# A nanobody at the strand and helix of an anti-sigma factor antagonist

The starting design is a nanobody (VHH) that lies across a strand and a helical surface of an anti-sigma factor antagonist from an Acidobacteriota bacterium. All structures and changes in binding described here come from computation, and none has been measured.

Target sequence, possibly one domain of the protein: MDIAVRKSKDVTIVDFRGRLAIGVGDSVLPQIIAEILDSGGKKILLNLSEMDYIDSNGLGELVQAFRDSQRRGASLRLLKPQDRVTKTLRLTNLLPMFQVYESEDEAMTAFAAKA

Starting nanobody, numbered sequentially along the chain: QVQLVESGGGLVQAGDSLRVSCAGSGFTFSSASMGWFRQAPGKEREFVASINKGRVKMYADSVRGRFTISRDNAESMMYLQMNSLKPEDTAVYYCAASKRPFIFLDKEGQVDYWGQGTQVTVSS

Structure prediction before any mutation:
Amino acid sequence: MDIAVRKSKDVTIVDFRGRLAIGVGDSVLPQIIAEILDSGGKKILLNLSEMDYIDSNGLGELVQAFRDSQRRGASLRLLKPQDRVTKTLRLTNLLPMFQVYESEDEAMTAFAAKA
Amino acid sequence: QVQLVESGGGLVQAGDSLRVSCAGSGFTFSSASMGWFRQAPGKEREFVASINKGRVKMYADSVRGRFTISRDNAESMMYLQMNSLKPEDTAVYYCAASKRPFIFLDKEGQVDYWGQGTQVTVSS
């Protein structure tokens, strides 16, 4: 798994490439969220456009990341989940938990609108 | 006793590639957040790239897509692959480390240890 972080205005964007699964992530996603929140981040966009696989452990990390963000007054949203990941979220009844965008511009516009 | 030693700097032409390296000793390399900063003549030192213990990477906007940071924990080495070099990339490049394993090392105030720097010069 390859992960990069970048900032655009007040939005922290996390770019994923590869797999979010047991033995690969080593709880990296919760650690990324903790560091963003500790640095005062309130708007988090997870770019899933190059995430090609997620298992039950990865789903758990994603849910934990969402709940940790919500608990600390932050918004965590998803960008471009691939069909396989979207189907997994739907089949596990997790998809409605998330706000999902098909372009970065759309997501940035939505974050700039008062929530 | 902590040492960060950069190498691989030199003079290159615009458009060329160059890889700089940082050897770390005297600390637990695999648990450090690592990064590169650079300082051009007459300018303040600025963030270039970082990689933490979780291998989460961050890049300055000016280098994103051209530079790649990596680390080899077995050899206690960090690398910066610099492609499509521009004269504006001319600077002394500094290796940096923080004892905090999971930070996004992008500010001088977070740095615990600095290297001595290696000169990269890009001519047009």
């Amino acid at each position: 798994m390859d992960i990069a972080v970048r900032k655009s205005k007040d939005v922290t964007i996390v770019d994923f490439r590869g797999r979010l699964a047991i033995g690969v992530g080593d709880s990296v996603l919760p650690q990324i969220i903790a560091e963003i929140l500790d640095s005062g981040g309130k708007k988090i966009l997870l770019n899933l456009s190059e995430m090609d696989y997620i298992d039950s452990n990865g789903l758990g990390e994603l849910v934990q990341a969402f709940r940790d963000s919500q608990r600390r007054g932050a918004s965590l949203r998803l960008l471009k989940p691939q069909d396989r990941v979207t189907k997994t979220l739907r089949l596990t009844n997790l998809l409605p938990m998330f706000q999902v965008y098909e372009s970065e511009d759309e997501a940035m516009t939505a974050f700039a609108a008062k929530a | 006793q902590v040492q960060l030693v950069e190498s691989g700097g030199g003079l290159v032409q615009a458009g060329d590639s160059l890889r700089v390296s940082c050897a770390g000793s005297g600390f637990t390399f695999s648990s450090a957040s690592m990064g590169w900063f650079r300082q051009a003549p007459g300018k303040e030192r600025e963030f270039v790239a970082s990689i933490n213990k979780g291998r989460v990477k961050m890049y300055a906007d000016s280098v994103r897509g051209r530079f790649t940071i990596s680390r080899d924990n077995a050899e206690s080495m960090m690398y910066l692959q610099m492609n499509s070099l521009k004269p504006e990339d001319t600077a002394v490049y500094y290796c940096a480390a923080s004892k905090r394993p999971f930070i996004f090392l992008d500010k001088e105030g977070q740095v615990d240890y600095w290297g001595q720097g290696t000169q990269v010069t890009v001519s047009s």

CDR2 runs beside the target's strand. Its K57 forms backbone hydrogen bonds with target I3 and V5, rests on A4 and makes a salt bridge with D2, flanked by the hydrophobic V56 and M58. Framework R64 lies against target R6. In CDR3, F102 meets target Q31, I103 meets E35, and F104 spans V5, I32, E35 and I36, while K107 sits near the like-charged target K7.

Each variant is built on the best design so far, called the reference, and compared with it.

## 1. M58->I

This CDR2 mutation scores far below the reference. M58 lies against target V5 and K7, whereas the isoleucine variant has no reliably modelled placement. A stiff, beta-branched side chain may be unable to follow the surface as flexible methionine does.

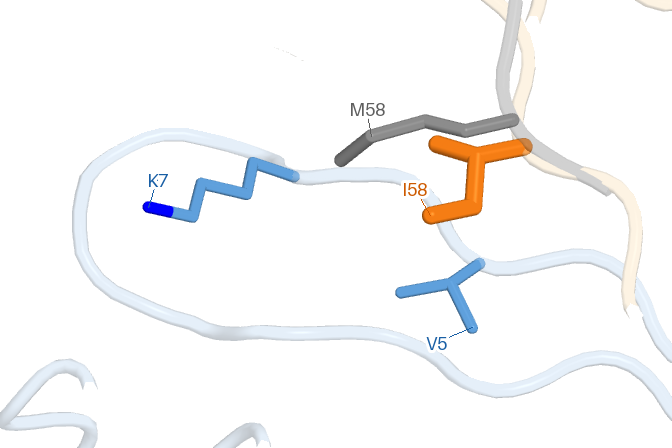
M58->I near target V5 and K7, with the old side chain gray, the new one orange and target residues blue. Only one of the repeated predictions is pictured each time, with dashes for its possible hydrogen bonds; the description keeps to bonds found in a majority of the models.

## 2. D106->Y

Tyrosine at CDR3 position 106 comes out far behind in the prediction. D106 only grazes target K7, and the variant's binding mode is uncertain. Losing a negative charge near that lysine, or adding a bulky ring, could be responsible.

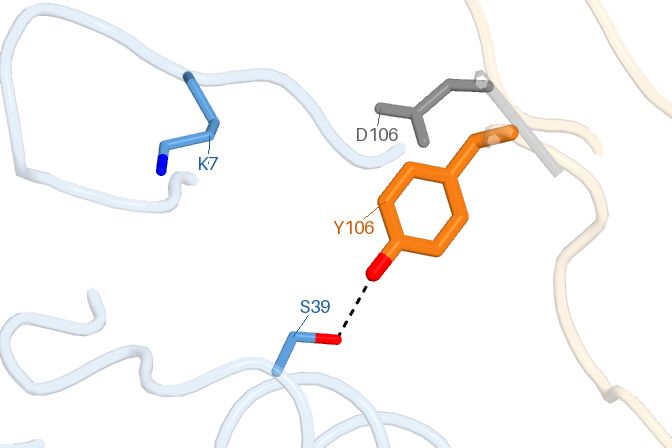
D106->Y with target K7 and S39.

## 3. V56->A

With alanine at CDR2 position 56, the design scores far below the reference. Valine touches target I3, V5 and I32, where strand meets helix. Alanine keeps I3 and I32 but misses V5, probably leaving this hydrophobic junction underfilled.

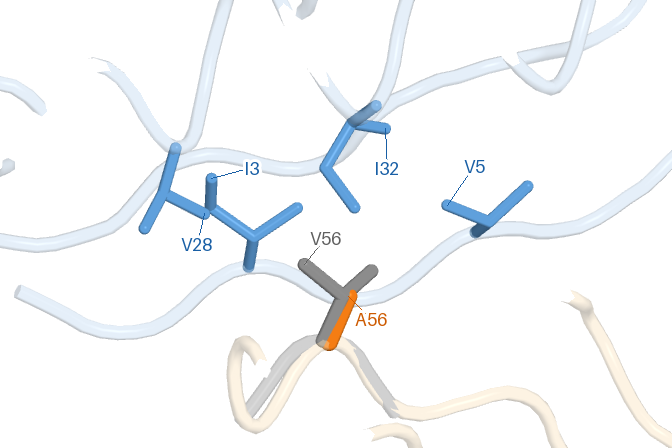
V56->A with target I3, V5, V28 and I32.

## 4. F102->S and K107->E

Together these CDR3 mutations fall far behind in the prediction. They remove the ring resting on target Q31 and reverse the charge near target K7. The reversal looks favorable on paper, but the complex cannot be modelled with confidence, and neither mutation can be blamed individually.

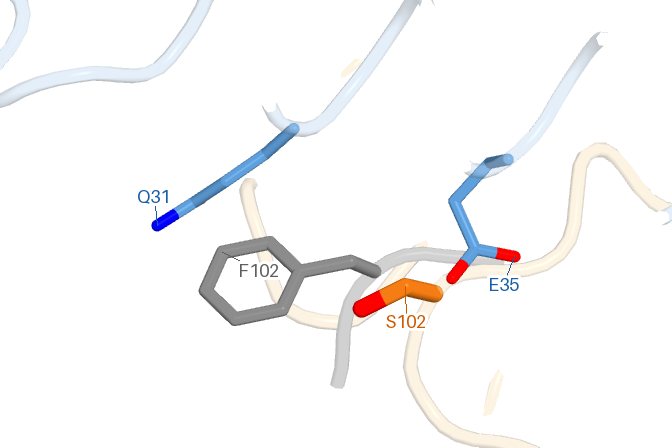
F102->S with target Q31 and E35.

## 5. V56->L

Leucine also scores far below the reference valine. No dependable arrangement emerges to replace valine's contacts with target I3, V5 and I32. Since both a smaller and a larger side chain fare badly, the site seems to select for shape as well as hydrophobicity.

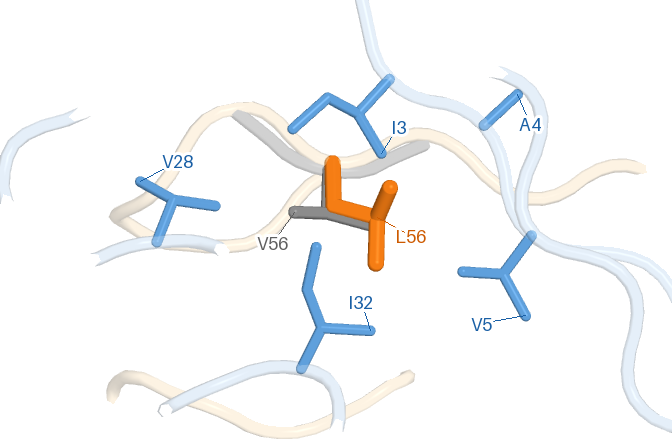
V56->L, laid onto the reference pose, with target I3, A4, V5, V28 and I32.

## 6. K57->Y and F104->L

The pair comes out about level with the reference, which is retained. Y57 keeps the backbone bonds and the contact with target A4 but gives up the salt bridge to D2. L104 still covers target V5, I32 and I36, though both it and I103 lose E35. The mutations may each be neutral or may offset one another.

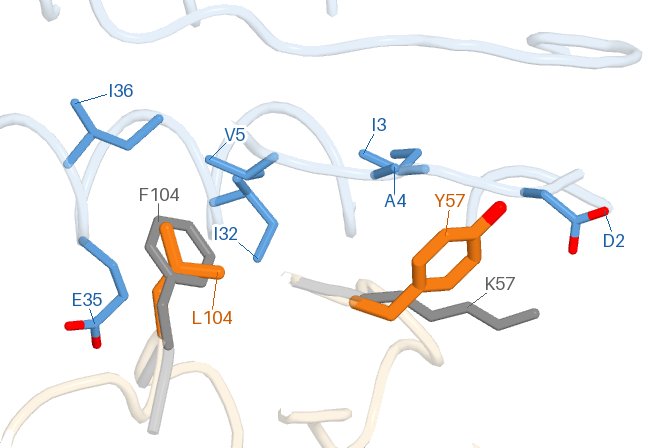
K57->Y and F104->L with target D2, I3, A4, V5, I32, E35 and I36.

## 7. R100->E

Reversing this CDR3 charge puts the variant far behind in the prediction. R100 makes only glancing contact with target E35, and the glutamate variant cannot be placed reliably. Repulsion between the acids is plausible, since charges act beyond direct contact.

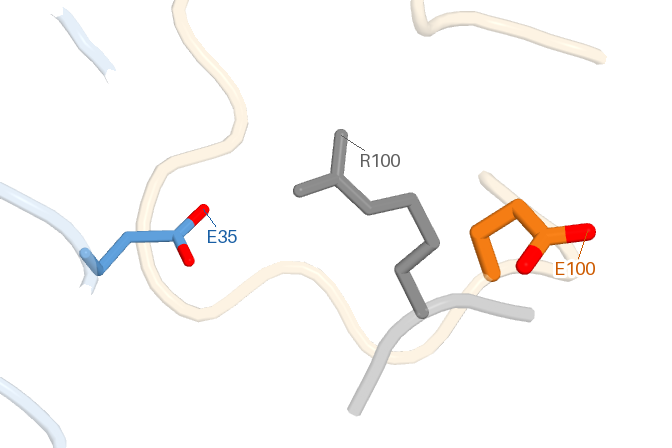
R100->E with target E35.

## 8. I103->V

The shorter CDR3 side chain scores about the same as the reference and is not carried forward. V103 still rests on target E35, although neighboring F104 loses target I32. Isoleucine's extra carbon appears to matter little.

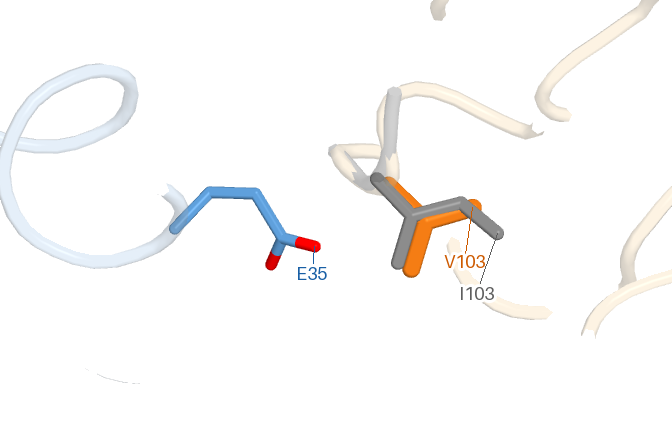
I103->V with target E35.

## 9. K57->V

Valine at 57 scores below the reference. The backbone bonds to target I3 and V5 survive, as does the contact with A4, but the D2 salt bridge disappears. That loss may explain the decline, with a small nonpolar side chain offering nothing in exchange.

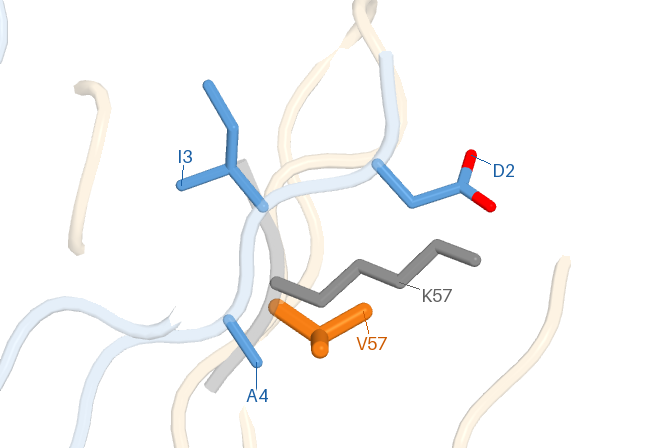
K57->V with target D2, I3 and A4.

## 10. Y59->G

Removing this CDR2 side chain leaves the design far behind in the prediction, with an uncertain binding mode. Y59 hardly reaches target V5, so direct contacts do not explain the drop. Glycine may loosen the segment that pairs with the target's strand.

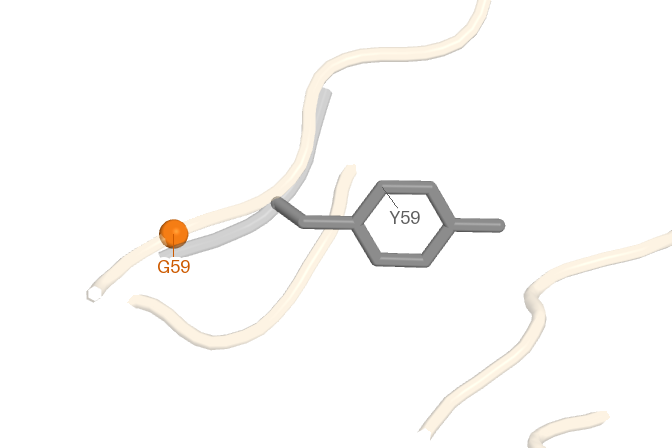
Y59->G, laid onto the reference pose, with no target residue close enough to draw.

## 11. G54->L

Leucine at CDR2 position 54 comes out ahead in the prediction and becomes the reference. Glycine merely skims target V28, while leucine reaches the helix at Q31. The added nonpolar surface probably helps, even though CDR3 loses the contacts of F102 with Q31 and I103 with E35.

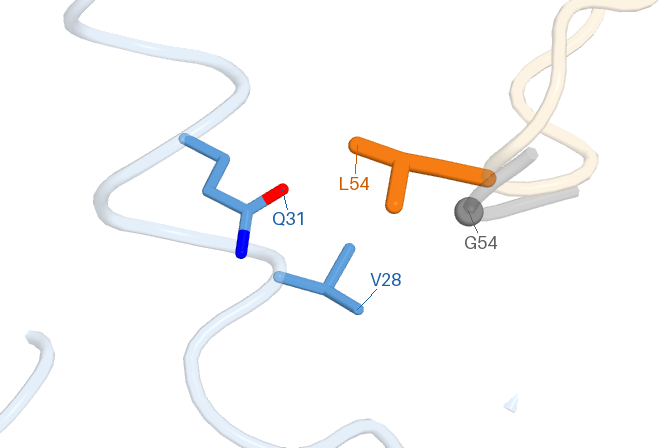
G54->L with target V28 and Q31.

## 12. I103->R and D106->E

This combination scores below the new reference, in which D106 forms a salt bridge with target K7. E106 preserves that bridge, R103 remains as marginal to target E35 as isoleucine, and K107 no longer sits near K7. These contacts give no clear reason for the decline, which could stem from either mutation.

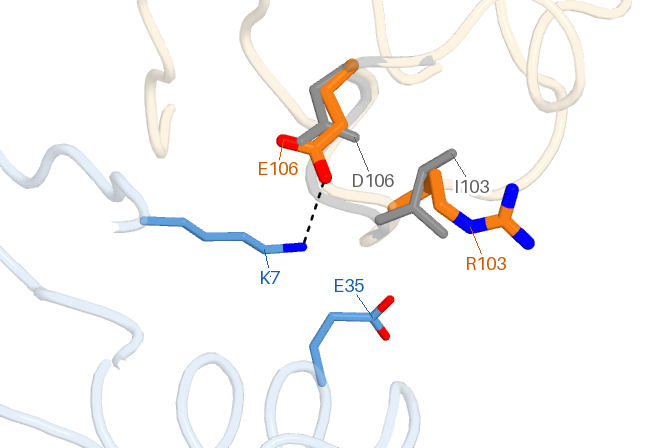
I103->R and D106->E with target K7 and E35.

## 13. K57->T and F104->L

The double mutant scores above the reference and replaces it, retaining L54. T57 keeps the backbone bonds without the salt bridge to target D2, and L104 matches phenylalanine's contacts with V5, I32, E35 and I36. Elsewhere, L54 gains target V28 and I32 while V56 loses V5. A closer fit against the helix may underlie the gain, but the credit belongs to the pair.

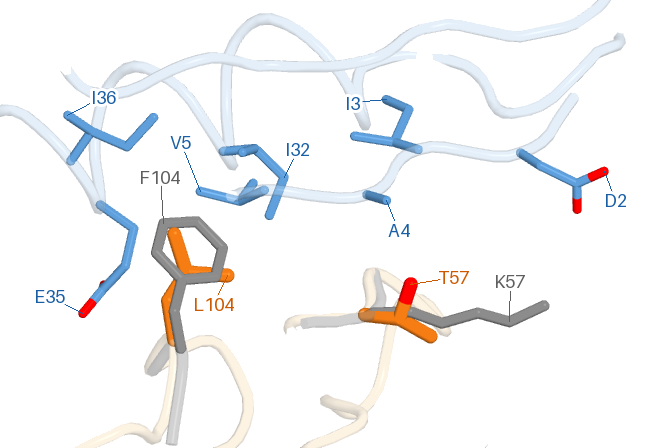
K57->T and F104->L with target D2, I3, A4, V5, I32, E35 and I36.

## 14. T57->W and K107->E

These mutations come out behind in the prediction. W57 keeps the backbone bonds and adds contact with target D2 and A4. E107 removes the like-charge pairing with target K7 but finds no lasting partner. Despite these apparent advantages the pair loses ground, and the cause cannot be isolated.

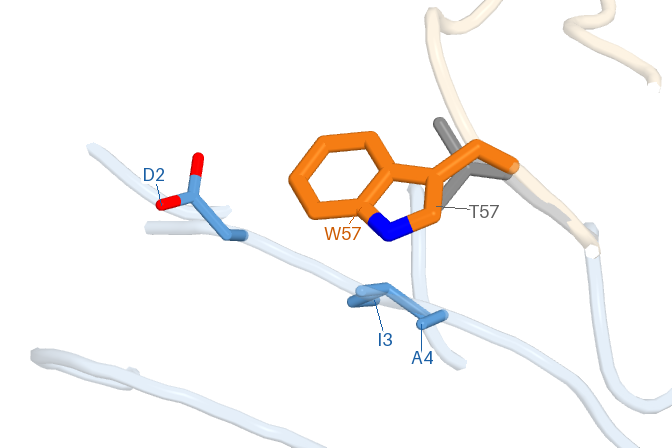
T57->W with target D2, I3 and A4.

## 15. D106->T

Threonine at 106 scores far below the reference. The salt bridge to target K7 vanishes with nothing stable in its place, K107 is no longer near K7, and L104 loses target E35 and I36. The aspartate seems to anchor this part of CDR3, consistent with the result for tyrosine.

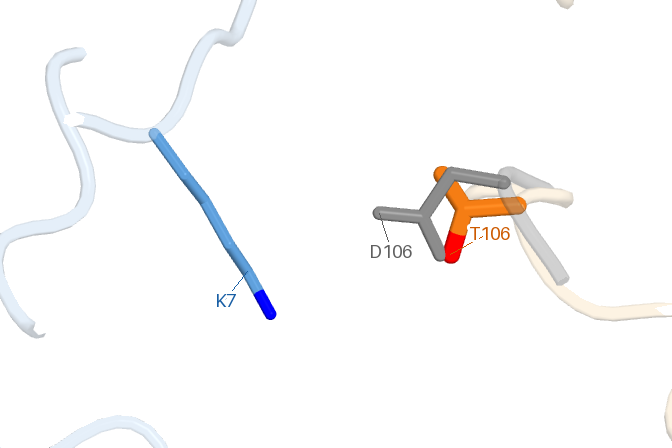
D106->T with target K7.

## 16. T57->M

In the prediction, methionine falls behind threonine. Both keep the backbone bonds to target I3 and V5, so the contacts do not explain the difference. Threonine's combination of a small polar group and a preference for strands may suit this position.

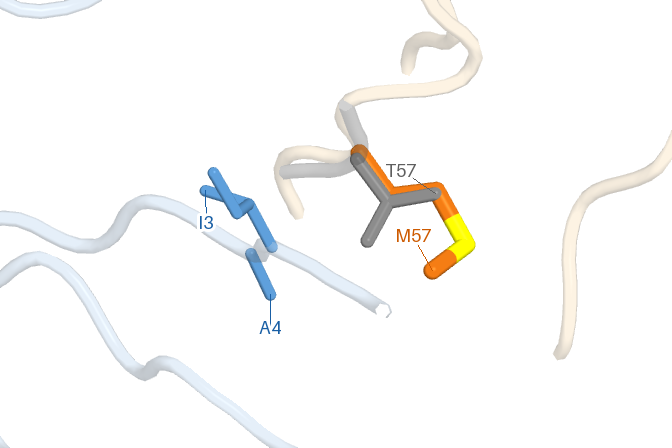
T57->M with target I3 and A4.

## 17. Y59->M

This variant scores on a par with the reference, which stays. Methionine, like tyrosine, just brushes target V5, and L54 loses target I32. Set beside glycine, the result suggests that position 59 needs a substantial side chain, though not necessarily an aromatic one.

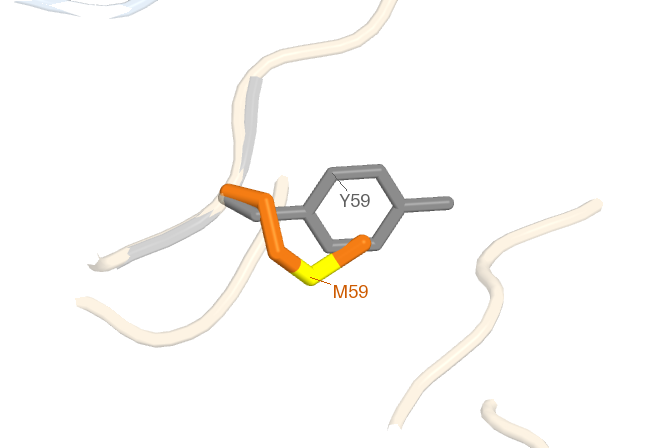
Y59->M, with no target residue close enough to draw.

## The resulting design

The best design overall is variant 13, carrying G54->L, K57->T and F104->L. It scores far above the start, and its interface is modelled with confidence.

Final sequence: QVQLVESGGGLVQAGDSLRVSCAGSGFTFSSASMGWFRQAPGKEREFVASINKLRVTMYADSVRGRFTISRDNAESMMYLQMNSLKPEDTAVYYCAASKRPFILLDKEGQVDYWGQGTQVTVSS

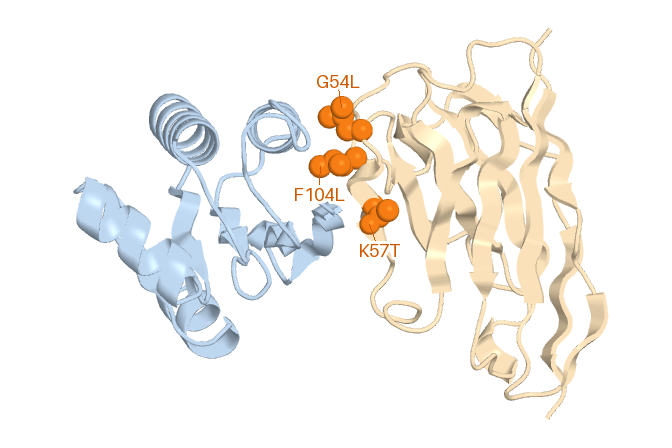
The final complex, with the target pale blue, the nanobody pale orange and the mutated side chains as orange spheres.

## What the target wants

The predictions favor backbone pairing between binder position 57 and target I3 and V5. Threonine serves there, alongside L104, without a salt bridge to target D2. The flanking residues need particular shapes: valine at 56 against target I3 and I32, and methionine at 58 against V5.

On the helical side, they favor hydrophobic cover, with leucine at 54 over target V28, Q31 and I32, and leucine or phenylalanine at 104 across V5, I32, E35 and I36. Complementary charges complete the modelled interface, D106 pairing with target K7 and R100 with target E35.

The changes to avoid are resizing V56, branching at 58, glycine at 59, an acid at 100 and loss of the acid at 106. Like-charge neighbors, binder R64 by target R6 and binder K107 by target K7, persist in the best design, and neither combination containing K107->E improves predicted binding.